The target was a hydrolase, and the site lay across two of its helices and the loops that follow them, one of which forms the chain's C-terminal tail. The binder was a 67-residue miniprotein.

Target sequence: MIPFKGVLFDMDGVLVDNNRFHRQAWKETAKELLGLDLSEHDLDTKVDGGRNPEIQERLTGKKPTPEEAQHLHNFKEDLYRKAAKGNMQEVAGLSAYLQLLQDAGIPYAMVTSADRVNVEFGLTELGLSHAFPLRIMGEDVQNGKPHPEPYLKGAALLGFDPRDCLVHEDAIFGVQSGVNSGATVCALSTTQTEEKLREAGAKWVVRDFLEWMREVGSQ

Starting binder: GKKYLKKVVLVFFMEEENVIAVVLHKEIIDEDDDEGLEELEKEVQKTIDEMKKKYPNVEVLIFEFEN

Computed backbone of the complex, before any changes:
């Protein structure tokens, strides 16, 4: 029995295990445009799950102008999409899990820091263009993850109290955002270790949706 | 009485990360339709038994819903 009324999905690292492409794009962008050599710790704590202007501000200590933010965004996302095109695969069990939710009458939505262009790119690469008509994207919120706003809006889009929703996340910021909204978080260990995800507040940590279905199913 | 649709979704984990879902359902006339519920339960068990005969090591998960 799935004891939640609605499910909220991050995209990157949850629908698809693609954060290596985002991390590589950020390392190159930070070096070329910001003069910074990013460590794995920088990626874990300042980059993953964030929106690009907020990431830029965290890395530089200064809020970018709109022109600076747009330039970096275009540079980074071009690198990401070129590297990721043709190399994206859904997280194991995702399509079966989505079908199970549909059969159960449990609505779901996407809640992602990605912009519309990357959402359409990702869903097209996965063959899931029609699977997520309900979406909260990076441009739909004033405050990005780890602020609770994205998941509060996602829950509202489904028509539920966030305490009745399950969040699937892979990043420290995303797990914190879900927890801060009052939702329960089942994290995927595609990007971070189980230890870091549990420290961020995840109630469950699984490798993929096959493992998740085993956790909540009965025999 | 209030009639409703009882669903049972059987998720079979096949080899190579393949997953097969079988949806079984029965319209239940009211809360006291024991015959309808019993028939659904028998169909569920038959489906599981048949799959295990074909694939003895298959893992099955059972999810029950009312719509």
């Amino acid at each position: 029995m799935i004891p939640f009324k609605g499910v909220l999905f991050d995209m990157d690292g949850v629908l698809v295990d693609n954060n290596r492409f985002h991390r590589q794009a950020w390392k190159e962008t930070a070096k070329e445009l910001l003069g910074l050599d990013l460590s794995e710790h920088d990626l874990d704590t300042k980059v993953d799950g964030g929106r690009n202007p907020e990431i830029q501000e965290r890395l530089t200590g200064k809020k970018p102008t709109p022109e600076e933010a747009q330039h970096l965004h275009n540079f980074k996302e071009d690198l990401y999409r070129k590297a990721a095109k043709g190399n994206m695969q859904e997280v194991a069990g995702l399509s079966a899990y989505l079908q199970l939710l549909q059969d159960a009458g449990i609505p779901y939505a996407m809640v992602t820091s990605a912009d519309r262009v990357n959402v359409e790119f990702g869903l097209t690469e996965l063959g899931l263009s029609h699977a997520f008509p309900l979406r909260i994207m990076g441009e739909d919120v004033q405050n990005g993850k780890p602020h609770p706003e994205p998941y509060l809006k996602g829950a509202a889009l489904l028509g539920f109290d966030p305490r009745d929703c399950l969040v699937h996340e892979d990043a420290i910021f995303g797990v914190q955002s879900g927890v801060n909204s009052g939702a329960t978080v089942c994290a995927l260990s595609t990007t971070q270790t189980e230890e870091k995800l549990r420290e961020a507040g995840a109630k469950w940590v699984v490798r993929d949706f096959l493992e998740w279905m085993r956790e909540v199913g009965s025999q | 009485g209030k009639k409703y649709l009882k669903k049972v979704v059987l998720v079979f984990f096949m080899e190579e990360e393949n997953v097969i879902a079988v949806v079984l359902h029965k319209e239940i006339i009211d809360e006291d339709d024991d015959e309808g519920l019993e028939e659904l339960e028998k169909e569920v068990q038959k489906t599981i038994d048949e799959m295990k005969k074909k694939y003895p090591n298959v893992e099955v998960l059972i999810f029950e819903f009312e719509n």

All structures were computed, and every effect on binding was a model's judgment of the interface, never a measurement. Each mutant was built on the reference, the best design up to that point, and compared with it. Mutations always refer to the binder.

The first mutant was E17→I. This loop glutamate rested against the target's L210, near the likewise negative D208. The mutation was predicted to impair binding, and the model could not place the binder reliably. Removing a possible charge repulsion was evidently not enough; perhaps a β-branched, nonpolar residue suited the loop poorly.

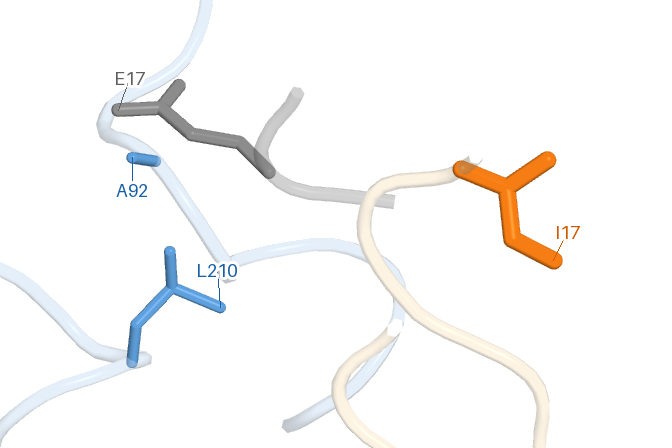
E17→I is overlaid on the reference pose near target A92 and L210, with the old side chain gray, the new one orange and target residues blue. Here and below, any dashes link polar atoms that lie close in one sampled model; the text goes by what most predictions agree on, which may be fewer bonds.

I62→F and E64→Y came together in the third strand. I62 made a backbone-to-backbone hydrogen bond with the target's S218, while E64 only grazed its M1. By the model, this mutant was less likely to bind, and its placement was uncertain. Two new aromatic rings may have disturbed the strand's fit against the tail, though neither could be blamed individually.

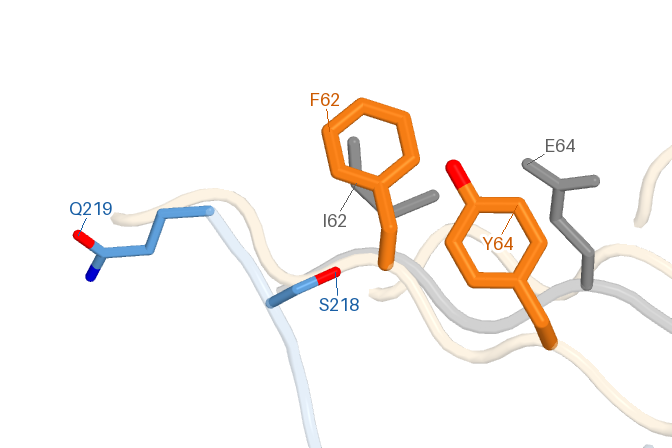
I62→F and E64→Y are shown with target S218 and Q219.

Next, E17→A was paired with L61→Q. E17 lay against the target's L210, and L61 against its M213 and R214. The pair was predicted to impair binding, again without a dependable pose. Polar glutamine may have replaced leucine's hydrophobic contact poorly, but the loss of E17 could also have been responsible.

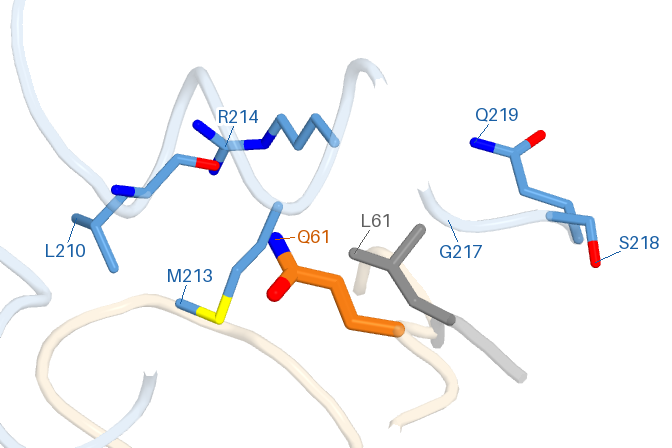
L61→Q is overlaid on the reference pose among target L210, M213, R214 and G217.

E59→R reversed the charge of a third-strand residue that leaned on the target's R214 and formed a salt bridge with it. The model judged binding less likely and settled on no trustworthy arrangement. Repulsion between the two arginines was a plausible cause.

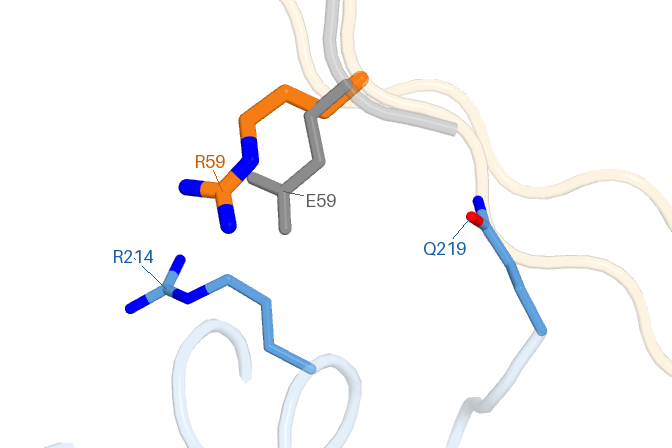
E59→R is shown with target R214 and Q219.

L61→Y changed only the leucine lying on the target's M213 and R214. It was predicted to improve binding and became the reference. The tyrosine kept R214, left M213, and reached G217 and Q219, while binder E59 stopped packing against R214. A flat ring probably suited this surface, since glycine leaves the backbone open to close approach.

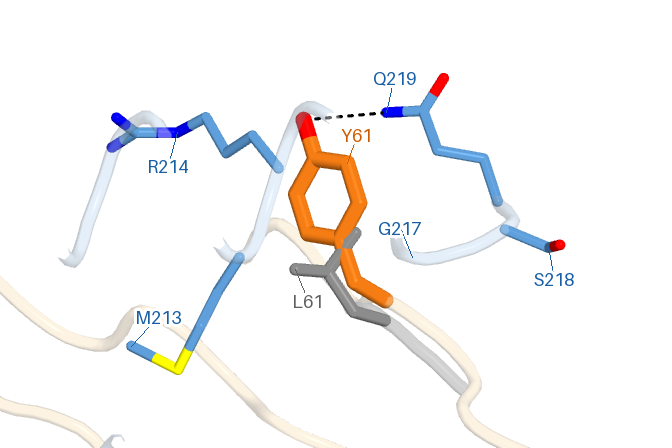
L61→Y is shown with target M213, R214, G217, S218 and Q219.

K53→R altered a helix residue with no consistent target contact. Predicted binding was essentially unchanged, so lysine stayed. Arginine also remained clear of the target, and it preserved the charge.

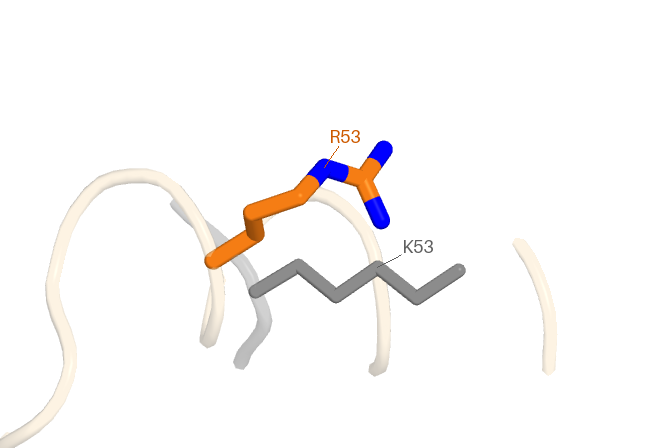
K53→R is shown with no target residue close enough to draw.

In V60→Q, the original third-strand valine merely brushed the target's S218 and Q219. This mutant was less likely to bind, by the model. Glutamine brushed the same two residues, so contacts did not explain the result. Valine's strong preference for β-strands may have helped hold the sheet in shape.

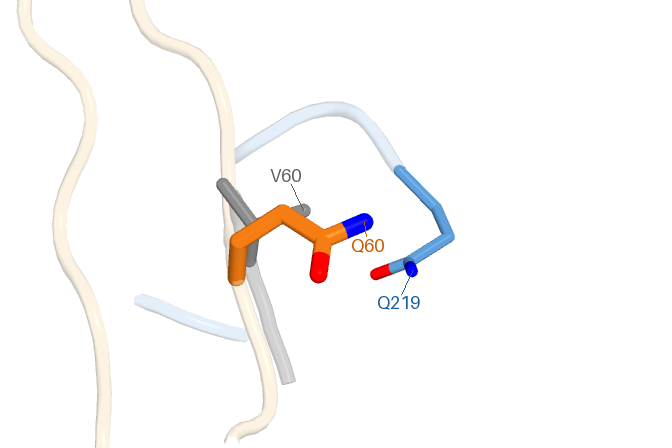
V60→Q is shown beside target Q219.

E27→G removed a second-strand side chain that had no lasting contact with the target. The mutation was predicted to improve binding greatly and was carried forward. Glycine made no steady contact either, but the interface shifted: binder K7 gained the target's A104, V9 gained D103 and V22 gained A96, while V23 lost D103. Added backbone freedom may have let the sheet settle better against that helix.

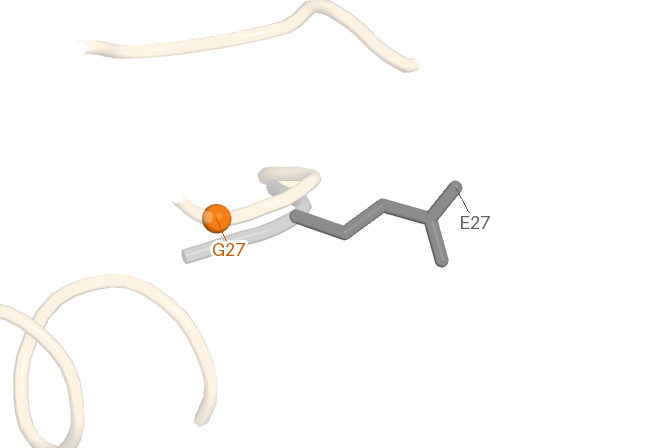
E27→G is shown with no target residue within drawing range.

K7→R and L24→P were tried together. K7, in the first strand, hydrogen-bonded to the backbone of the target's D103 and touched A104; L24, in the second, rested on D103. The model rated this mutant more likely to bind, making it the new reference. Both replacements kept those contacts, and binder E59 lost its salt bridge to the target's R214. The contacts thus offered no clear reason for the gain, and credit could not be divided.

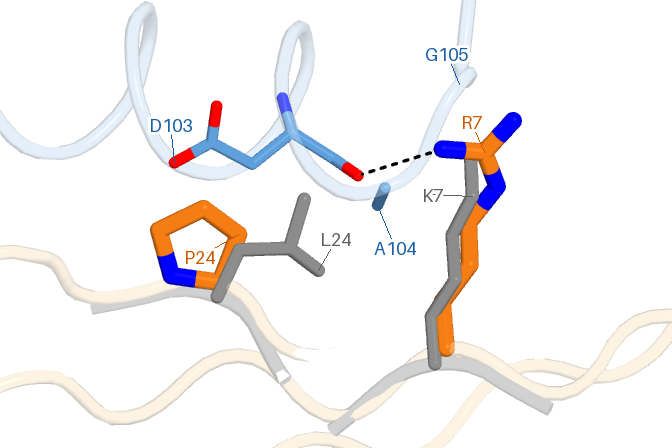
K7→R and L24→P are shown with target D103, A104 and G105.

R7→W then replaced the arginine that bonded to the target's D103 backbone and lay against A104. Binding was predicted to be severely impaired, and R7 was retained. Tryptophan held no steady contact with the target. A helix end exposes backbone carbonyls, which a flexible, positively charged donor can probably reach more easily than a rigid ring.

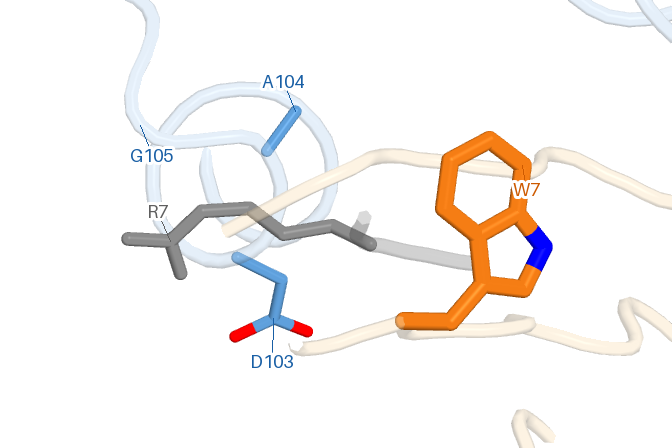
R7→W is shown with target D103, A104 and G105.

M14→N, N57→G and N67→D changed three loop residues, none in regular contact with the target. Together they were predicted to improve binding, and all were kept. The new residues also stayed off the target, but binder E17 now formed a salt bridge with the target's R214. A loop adjustment may have brought the charges together, though no single mutation could be credited.

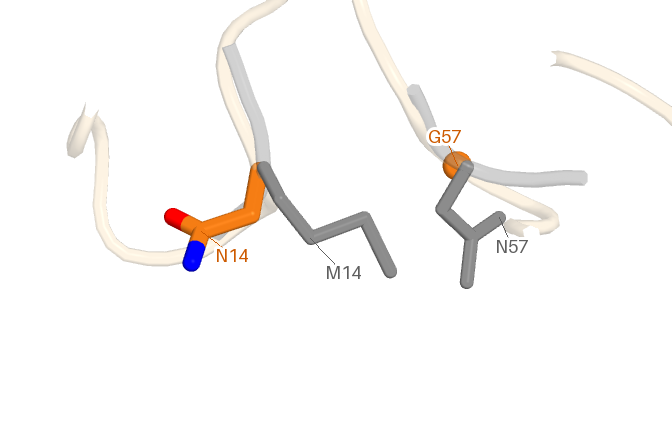
M14→N and N57→G are shown with no target residue near enough to appear.

N18→R concerned a loop asparagine that skimmed the target's L210. The modelled likelihood of binding was about the same, and the reference stood. Arginine found no stable partner, and a new contact between binder V9 and target A104 brought no evident benefit.

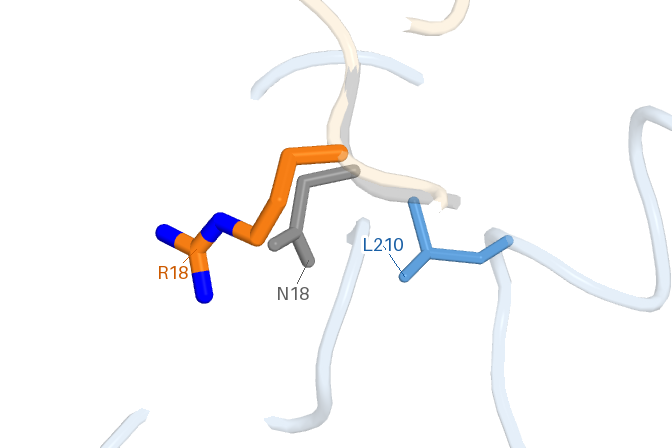
N18→R is shown near target L210.

V19→T was combined with E59→D. The loop valine sat on the target's A96, and E59 by now only grazed its Q219. This mutant was predicted to impair binding. Both new residues kept those partners, and binder V11 even gained the target's M213. A hydroxyl against nonpolar alanine might have been costly, as might aspartate's weaker strand preference, but the two effects were not separated.

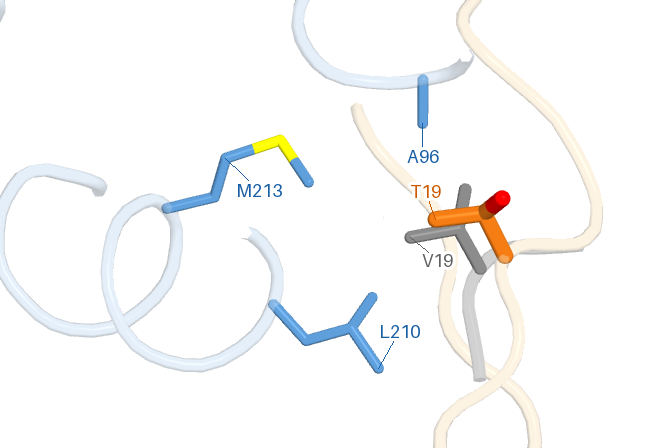
V19→T is shown with target A96, L210 and M213.

F65→Y added a hydroxyl to a third-strand ring that contacted the target's L100, A104 and I106. Predicted binding held roughly level, so phenylalanine remained. Tyrosine kept A104 and I106, gave up L100, and both touched the target's I2 and hydrogen-bonded to its backbone; binder V9 also gained A104. The new interactions may simply have offset the lost hydrophobic contact.

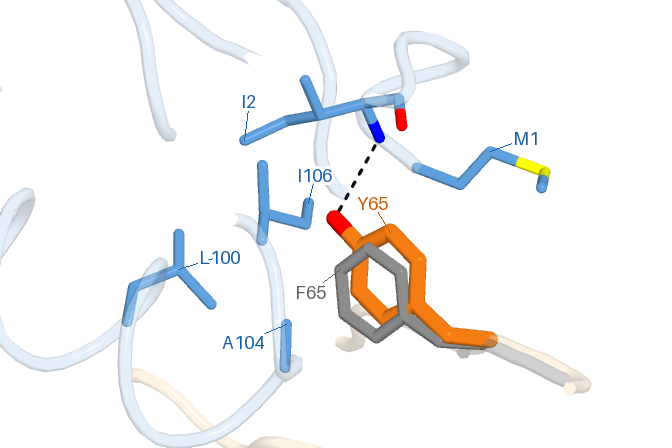
F65→Y is shown with target M1, I2, L100, A104 and I106.

R7→L and E17→M replaced two charged residues with nonpolar ones. In this reference, R7 lay against the target's A104, and E17 was paired with its R214. By the model, the mutant was less likely to bind. Leucine still touched A104 and methionine touched R214, but the salt bridge was gone. That loss was a reasonable explanation, although the leucine may have contributed.

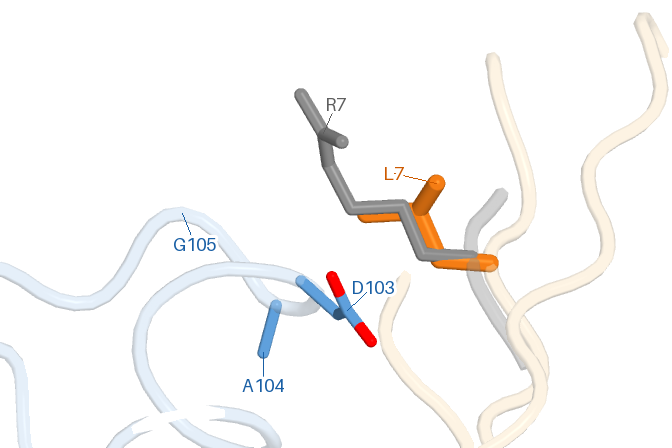
R7→L is shown with target D103, A104 and G105.

The best design overall carried K7→R, M14→N, L24→P, E27→G, N57→G, L61→Y and N67→D. It was far more likely to bind than the start, by the model, and its interface was predicted with confidence.

Final binder: GKKYLKRVVLVFFNEEENVIAVVPHKGIIDEDDDEGLEELEKEVQKTIDEMKKKYPGVEVYIFEFED

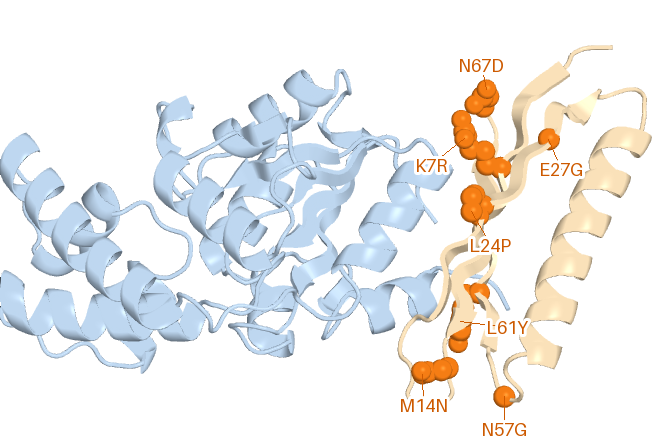
The whole final complex is shown with the target pale blue, the binder pale orange and side chains that differ from the start as orange spheres.

For this target, the predictions favored a sheet presenting nonpolar side chains to both helices. Binder V9, V19, V22 and P24 covered the stretch from the target's A96 to D103, and F13 covered L210, M213 and R214. Binder F63 spanned the target's L100, M213, V216 and G217, while position 65 accepted phenylalanine or tyrosine beside A104 and I106. Several of these positions were never mutated, so their roles were inferred from contacts alone.

Around that core, the model favored tyrosine at binder position 61 against the target's tail, with the backbone of I62 bonded to S218. The best design also had a long, basic residue at position 7 beside the target's A104 and a glutamate at 17 opposite R214. Away from direct contact, glycine at 27 gave the largest predicted gain. The predictions argued against tryptophan at 7, isoleucine at 17, arginine at 59 near the target's R214, and glutamine in place of the strand valine at 60.